Biochemist: The target is an antibiotic biosynthesis monooxygenase from Actinomycetes.

Target sequence: MSDTLSAVPEPDEAKDRRQAASPKEYPGPIVFTVRLRARPDKIEAAERALEKIAGPIRANPDCLEFRVFQDRENPHLFTLLEHWVSVQAVTTHGQRDYMAEYMATKHLIFEDMSGEPVQEIHPLNAAPRAERQPGHGQRR

Starting minibinder: SEEEKEEIEEIIEEMIIEIEYGQIKSPEEVEEFIEFLEEIIEEIEGNPDLYEIKEILEELLKMLEKIKKIMEELEEEEED

Structure prediction before any mutation:
């Protein structure tokens, strides 16, 4: 039983943090990491395909974060970080024409694809990723 | 109950992973997922505790139908 008031909030069975981070809770939020390996001659096609979907995905108000990384030493390797408000948001966005086309054709571009639901872990002293301020700064 | 709801939620997560992040390559594979989801929806039909889950499964079906249609169109273009 925590009884010191000097403690920062800890995820000690904290229901709010576990509920927000648990992949078992529906409808959300939910976080995925995705690993992709482009086929040998498809690096540029992979870059274009991911660029084509990234804009519309990020513009979706139910997408909290969508980041695309390419490995510095092996440009065939890509990692995505996706954060959505709910599982329903993911299934609804998948029905958009640009995503359905991507999902139907990605096997022609990538030879290895995997995703994992994940839980964000904050270091005790790290600033939380506070709600992003709309409208100003480096958000372009 | 609660164990049944949790099991179906895990199935939904696995399906999303396979559809969006896995290596589905053909309309036949998509149809297998459609049939599986239809069986689950039928099994939970009429259970009010699982109504929200049923709605999510129905959205997954809509997504899969669209993906299947696009794959079928692409196969027809390649066969010519």
């Amino acid at each position: 039983m925590s009884d010191t008031l000097s403690a920062v909030p800890e995820p000690d069975e904290a229901k709010d943090r576990r509920q927000a981070a648990s992949p078992k809770e529906y409808p959300g939020p939910i976080v995925f990491t995705v690993r992709l390996r482009a086929r040998p001659d498809k690096i540029e096609a992979a870059e274009r395909a991911l660029e084509k979907i990234a804009g519309p995905i990020r513009a979706n108000p139910d997408c909290l974060e969508f980041r695309v990384f390419q490995d510095r030493e092996n440009p065939h390797l890509f990692t995505l970080l996706e954060h959505w408000v709910s599982v329903q948001a993911v299934t609804t966005h998948g029905q958009r024409d640009y995503m359905a086309e991507y999902m139907a054709t990605k096997h022609l571009i990538f030879e290895d694809m995997s995703g994992e639901p994940v839980q964000e872990i904050h270091p005790l002293n790290a600033a939380p990723r506070a709600e992003r301020q709309p409208g100003h700064g480096q958000r372009r | 109950s609660e164990e049944e709801k949790e099991e179906i939620e895990e199935i939904i997560e696995e399906m999303i992973i396979e559809i969006e992040y896995g290596q589905i390559k053909s309309p036949e594979e998509v149809e297998e997922f459609i049939e599986f989801l239809e069986e689950i929806i039928e099994e939970i039909e009429g259970n009010p505790d699982l109504y929200e889950i049923k709605e999510i499964l129905e959205e997954l079906l809509k997504m899969l139908e669209k993906i299947k249609k696009i794959m079928e169109e692409l196969e027809e273009e390649e066969e010519d």

Structural biologist: Every structure and outcome here is computed, so effects on binding are a model's plausible guesses rather than measurements.

Biochemist: What does p.Met63Ala, in the binder's third helix, do?

Structural biologist: The modelled interface is essentially unchanged, so the starting design remains the template, the best design so far, on which each candidate is built. Methionine lies against the target's Thr91, Gly94 and Met103, whereas alanine touches only Gln95. The long side chain appears dispensable.

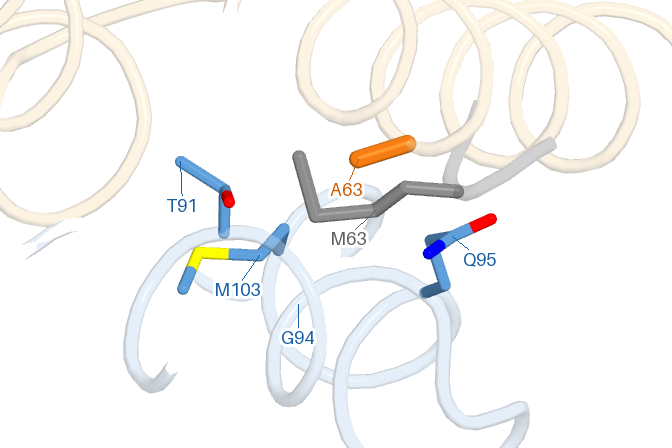
The p.Met63Ala substitution near target Thr91, Gly94, Gln95 and Met103, with the old side chain gray, the new one orange and target residues blue. Only one of the repeated predictions is pictured each time, with dashes for its possible hydrogen bonds; the text counts only contacts that most of the models share.

Biochemist: And p.Glu59Asn, a turn earlier in that helix?

Structural biologist: It makes little difference to the modelled interface and is not kept. Asparagine loses glutamate's side-chain hydrogen bond to the target's Gln95 but retains the backbone one. The binder's Glu20 also loses its hydrogen bond to target His93. Neither lost bond seems essential.

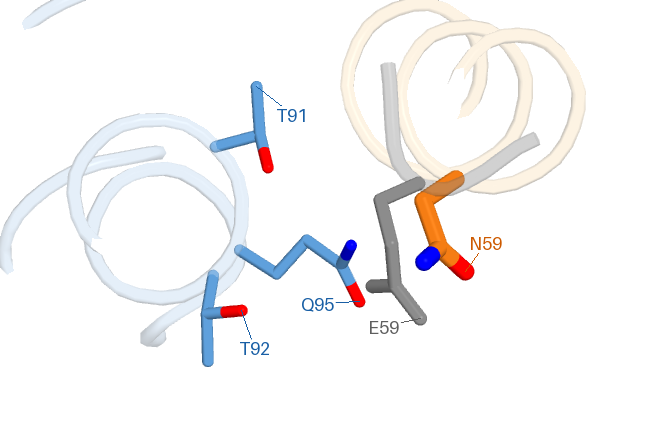
The p.Glu59Asn substitution with target Thr91, Thr92 and Gln95.

Biochemist: What about p.Ile56Met, also in the third helix?

Structural biologist: The modelled interface holds level, and the template stays. Isoleucine only grazes the target's Val87 and Gln88, and the more flexible methionine finds no lasting contact. There was probably little to lose.

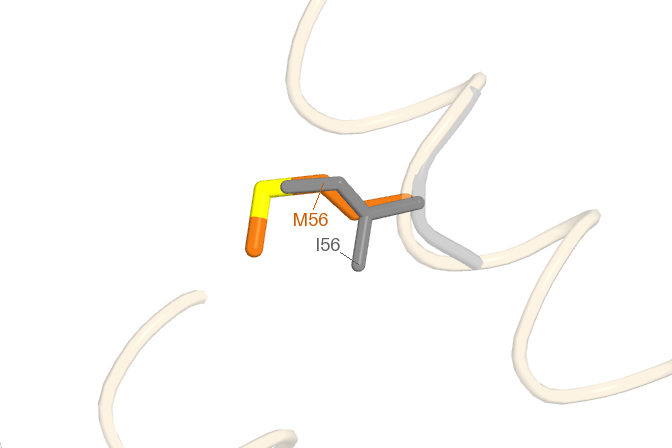
The p.Ile56Met substitution, with the old binder overlaid on the new pose and no target residue near enough to draw.

Biochemist: How does p.Lys66Phe fare, further along the helix?

Structural biologist: The modelled interface deteriorates, so we keep lysine. It forms a salt bridge with the target's Asp97, donates a hydrogen bond to the backbone of Gln95 and rests against Ala100. A phenyl ring can supply neither polar interaction, which may explain the result. However, the candidate has no reliable predicted pose, so I cannot say where the ring goes.

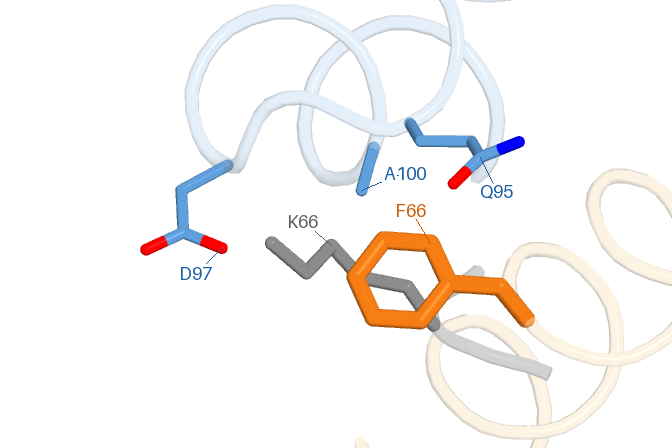
The p.Lys66Phe substitution beside target Gln95, Asp97 and Ala100.

Biochemist: Suppose we combine p.Glu6Gln in the first helix with p.Lys62Arg in the third?

Structural biologist: The modelled interface is no better and no worse, and neither is retained. Glu6 was brushing the target's Lys24, and Lys62 was leaning on its Gln95. Neither replacement holds a steady contact, and the binder shifts position. The original contacts look peripheral.

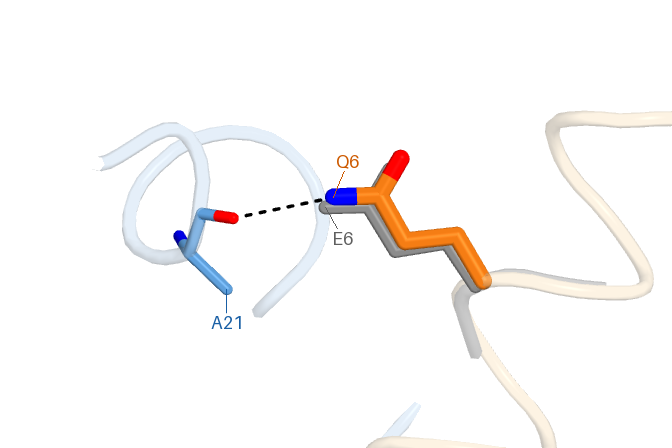
The p.Glu6Gln substitution near target Ala21, with the old binder overlaid on the new pose.

Biochemist: What happens with p.Glu6Arg and p.Glu13Met, both in the first helix?

Structural biologist: The modelled interface improves, and this candidate becomes the template. Arg6 gives up the faint contact with target Lys24 and makes no stable new one. At position 13, glutamate only skimmed the target's Tyr26 and Pro117, while methionine settles against Ile30, Phe32 and Pro117. A flexible, nonpolar side chain suits that hydrophobic patch better than a carboxylate, which is costly to strip of water. That makes Met13 the likelier contributor, though the substitutions arrive together and neither can take sole credit.

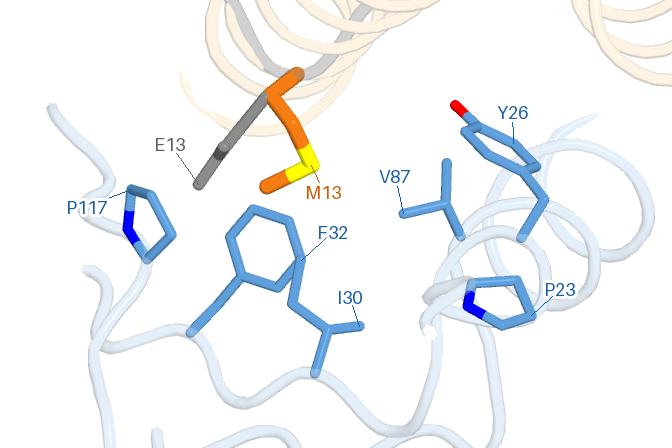
The p.Glu13Met substitution among target residues including Tyr26, Ile30, Phe32 and Pro117.

Biochemist: On that template, what does p.Glu59Arg do?

Structural biologist: Reversing the charge leaves the modelled interface much as it was, so glutamate stays. Here it hydrogen-bonds to the target's Thr91 and Thr92 and has a backbone hydrogen bond with Gln95. Arginine loses the Thr91 bond, keeps the others and lies along Gln95, while the binder's Ile17 slips off target Phe32. These neutral polar partners apparently accept either charge.

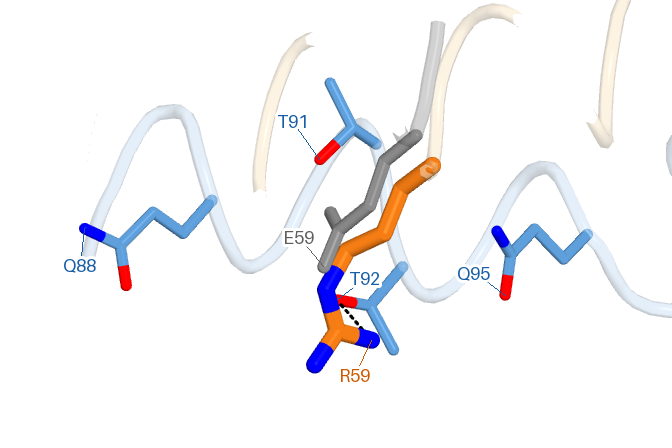
The p.Glu59Arg substitution with target Gln88, Thr91, Thr92 and Gln95.

Biochemist: And p.Glu20Ile, at the end of the first helix?

Structural biologist: There is no real change in the modelled interface, and it is not adopted. Glutamate contacts the target's Met103 and has a backbone hydrogen bond with Lys106. Isoleucine only brushes those residues and Val90, while the binder's Met13 gains contact with target Tyr26. Extra hydrophobicity may offer little without a close fit.

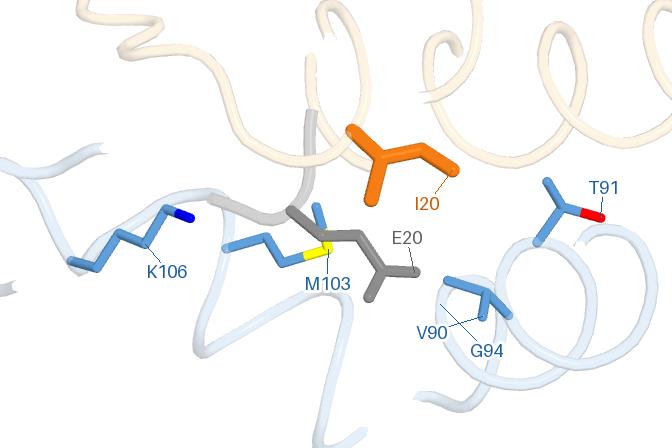
The p.Glu20Ile substitution near target Val90, Met103 and Lys106.

Biochemist: What about p.Tyr21Ile, in the loop that follows, together with p.Glu59Thr?

Structural biologist: The modelled interface comes out about even, and the template stands. Tyrosine lies against the target's Phe32, Val34, Glu82 and Gly115, hydrogen-bonds to Glu82 and pairs its backbone with that of Ser114. Isoleucine loses those bonds but covers much of the same surface. Thr59 trades glutamate's hydrogen bonds for simple contact with target Thr91 and Gln95.

Elsewhere, the binder's Met13 exchanges target Phe32 for Tyr26, and its Gln23 loses a hydrogen bond to the backbone of target Glu111. Nonpolar coverage may be enough at position 21, although the paired substitutions could mask each other.

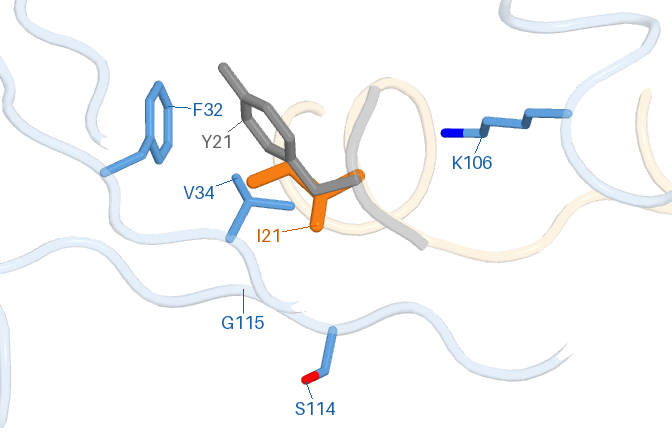
The p.Tyr21Ile substitution near target Phe32, Val34, Ser114 and Gly115, with the old binder overlaid on the new pose.

Biochemist: How does p.Ile17Trp in the first helix do with p.Ile70Glu in the third?

Structural biologist: With this pair the modelled interface deteriorates, and both are dropped. Ile17 sits against the target's Phe32, Gly115 and Pro117. Tryptophan keeps Phe32 but otherwise reaches toward Pro23 and Ile30. Glu70 retains isoleucine's contact with target Ala104 and loses Ala100.

The pose moves, separating the binder's Met13 from target Ile30 and its Ile16 from target Val87, and breaking the backbone bond between its Tyr21 and target Ser114. The bulky ring may crowd its neighbors, or the charge may suit the alanine surface poorly. This candidate cannot distinguish the two.

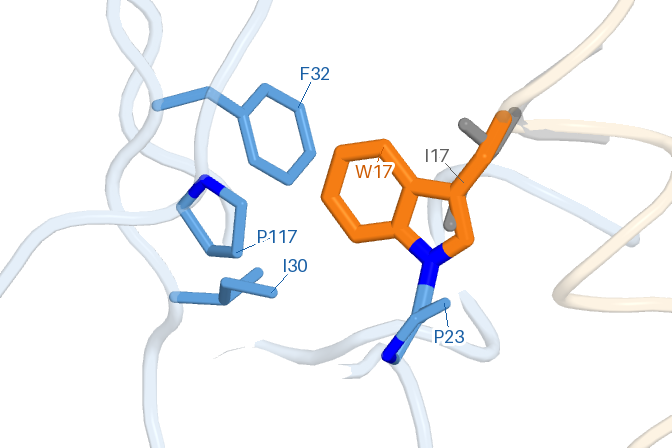
The p.Ile17Trp substitution near target Pro23, Ile30, Phe32 and Pro117, with the old binder overlaid on the new pose.

Biochemist: And p.Ile17Met with p.Met63Val?

Structural biologist: The modelled interface neither gains nor loses, so we carry neither forward. Met17 preserves isoleucine's contacts and adds target Glu116. Val63 keeps methionine's contacts with target Gly94 and Met103 and adds Gln95. The binder shifts, and its Ile12 meets target Tyr26. Both sites seem to tolerate these conservative hydrophobic exchanges.

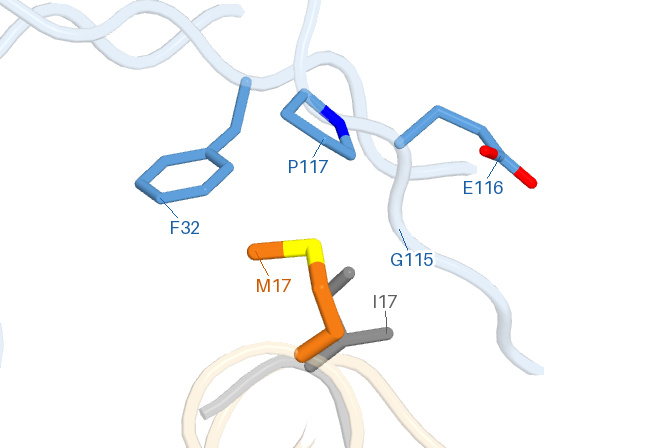
The p.Ile17Met substitution with target Phe32, Gly115, Glu116 and Pro117.

Biochemist: What does p.Leu74Ile do, late in the third helix?

Structural biologist: It leaves the modelled interface about the same, and leucine remains. Either isomer only just reaches the target's Thr105, so the branching probably matters little at this edge. The binder's Ile16 loses contact with target Val87 without evident cost.

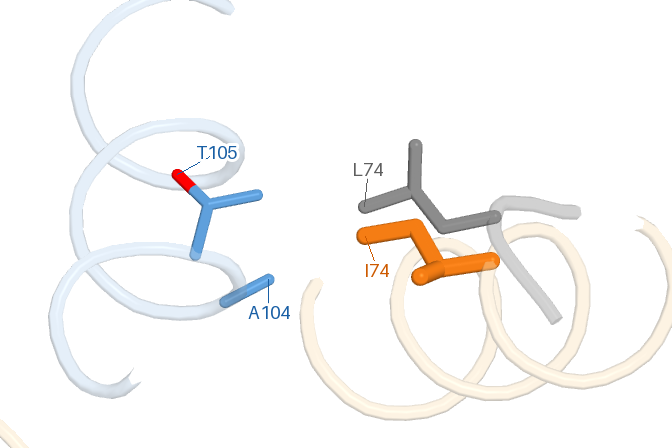
The p.Leu74Ile substitution near target Ala104 and Thr105.

Biochemist: What about p.Ile24Asn, in the binder's loop?

Structural biologist: The modelled interface deteriorates, and the template is unchanged. Isoleucine hardly reaches the target's His107, whereas asparagine rests against it and hydrogen-bonds to the backbone of Phe110. But the binder's Gly22 loses its backbone hydrogen bond with target Lys106, its Gln23 loses the bond to target Glu111, and its Ile16 leaves target Val87. I infer that isoleucine helps shape the loop, and that the new bond does not repay the disturbance.

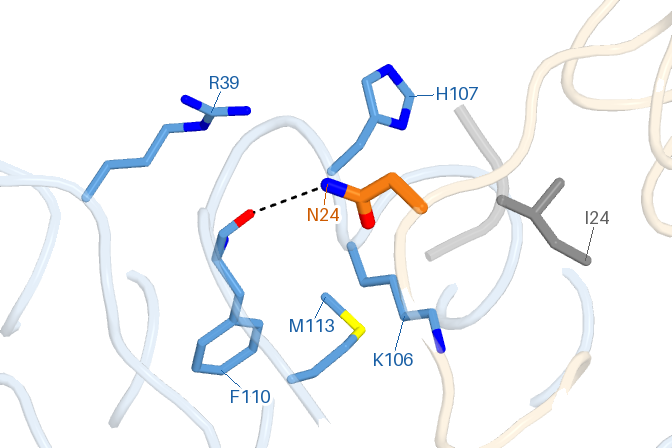
The p.Ile24Asn substitution among target residues including Lys106, His107 and Phe110.

Biochemist: And p.Ile19Met, near the end of the first helix?

Structural biologist: Here the modelled interface deteriorates, so isoleucine stays. Both residues make the same backbone hydrogen bond with target Lys106, so the local contact does not explain it. The pose shifts: the binder's Ile16 swaps target Val87 for Val90, its Glu59 settles against target Gln95, and its Gln23 loses the bond to target Glu111. Perhaps isoleucine supports the binder's own shape here.

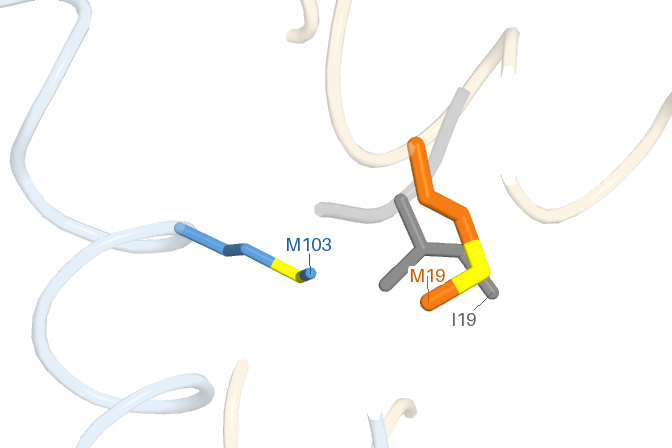
The p.Ile19Met substitution near target Met103, with the old binder overlaid on the new pose.

Biochemist: What if p.Glu59Met is combined with p.Met63Ala?

Structural biologist: The modelled interface holds steady, and the pair is set aside. Met59 cannot reproduce glutamate's hydrogen bonds to target Thr91 and Thr92, but keeps the backbone bond with Gln95 and lies against that residue. Ala63 again exchanges target Gly94 and Met103 for Gln95, and the binder's Ile17 loses target Phe32 and Pro117. This adds to the impression that positions 59 and 63 are permissive.

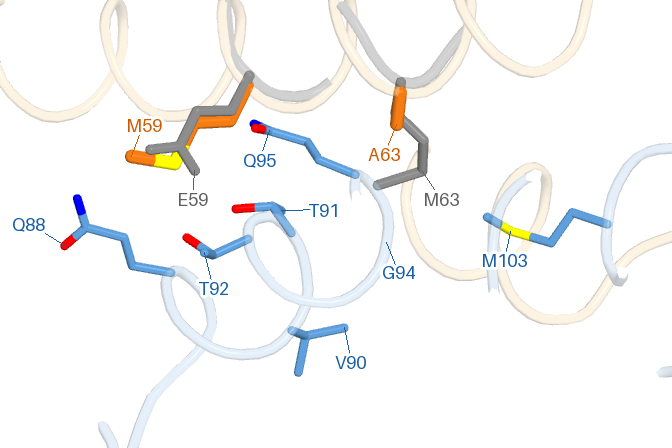
The p.Glu59Met and p.Met63Ala substitutions among target residues including Thr91, Thr92, Gly94, Gln95 and Met103.

Biochemist: How does p.Gln23Leu fare in the loop?

Structural biologist: The modelled interface improves greatly, making this the new template. Glutamine touches the target's Met113 and hydrogen-bonds to the backbone of Glu111. Leucine gives up that bond and nestles among Lys106, His107, Phe110, Glu111, Asp112 and Met113. Phenylalanine, methionine and the carbon chain of lysine all offer nonpolar surface, so filling this pocket plausibly outweighs a hydrogen bond.

The gain comes despite the binder's Ile16 losing target Val87, its Ile17 losing target Phe32, and its Tyr21 losing the backbone bond with target Ser114.

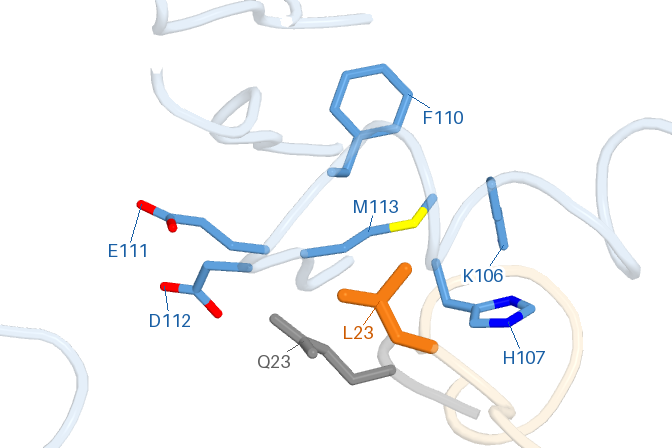
The p.Gln23Leu substitution with target Lys106, His107, Phe110, Glu111, Asp112 and Met113.

Biochemist: What about p.Met63Ser with p.Met71His, both in the third helix?

Structural biologist: Together they make the modelled interface deteriorate, and neither is kept. Serine replaces methionine's contacts with target Gly94, Gln95 and Met103 by a hydrogen bond to the Gln95 backbone. His71 stays against target Ala104 and adds a hydrogen bond to its backbone. Alanine was tolerated at position 63 on earlier templates, so lost bulk alone is an unlikely explanation. Burying polar groups may cost more than these bonds return, but either substitution could be responsible.

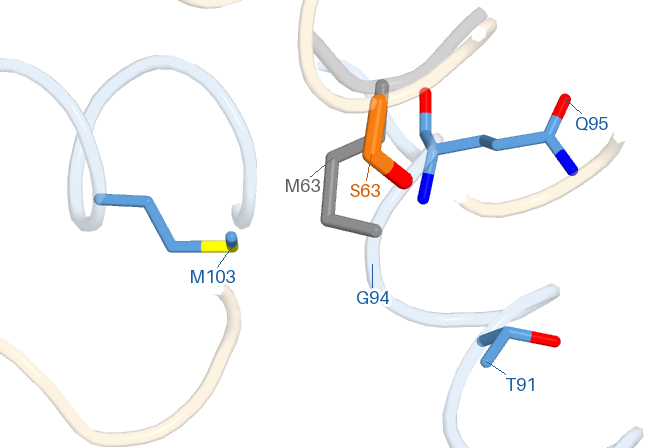
The p.Met63Ser substitution near target Thr91, Gly94, Gln95 and Met103.

Biochemist: And p.Ile53Leu, earlier in that helix?

Structural biologist: The modelled interface improves, and this candidate takes over as the template. Neither residue makes a lasting contact with the target, so the contacts offer no explanation. Leucine generally favors helices more than isoleucine does and might steady the binder, but that is conjecture.

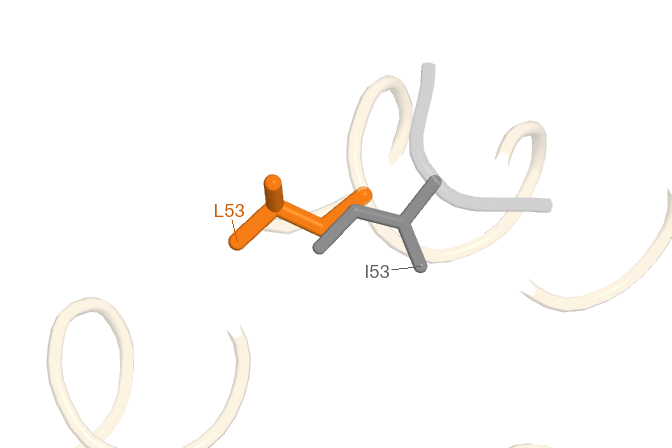
The p.Ile53Leu substitution, with no target residue close enough to draw.

Biochemist: Which design is best overall?

Structural biologist: That last candidate, carrying p.Glu6Arg, p.Glu13Met, p.Gln23Leu and p.Ile53Leu. Its modelled interface is confidently predicted and greatly improved over the start.

Final sequence: SEEEKREIEEIIMEMIIEIEYGLIKSPEEVEEFIEFLEEIIEEIEGNPDLYELKEILEELLKMLEKIKKIMEELEEEEED

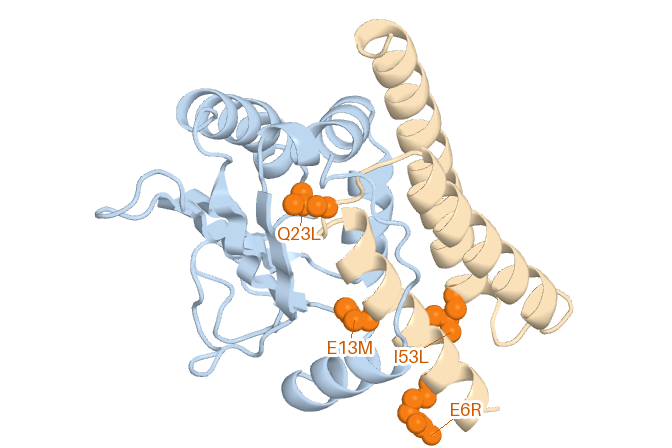
The final complex, with the target pale blue, the binder pale orange and side chains that differ from the start shown as orange spheres.

Biochemist: So what does this target want from a binder?

Structural biologist: The predictions favor well-fitted nonpolar side chains, most clearly leucine at binder position 23, in the pocket by target Phe110 and Met113. They also favor methionine at 13, over target Ile30, Phe32 and Pro117, though it was only tried alongside Arg6. Medium-sized hydrophobic residues suit 17, and tyrosine or isoleucine can cover target Phe32 and Val34 from 21.

On the third helix, they favor lysine at 66, opposite target Asp97, and leucine at 53. Nonpolar residues at 67, 70 and 71 cover the target's helix around Ala104. Position 59 accepts varied chemistry, and 63 accepts nonpolar residues of several sizes.

They argue against phenylalanine at 66 and against replacing Ile19 with methionine or Ile24 with asparagine, near the binder's backbone bonds to target Lys106. Trp17 with Glu70, and Ser63 with His71, are disfavored as pairs. Against this target, the models reward filling hydrophobic sites more reliably than adding hydrogen bonds.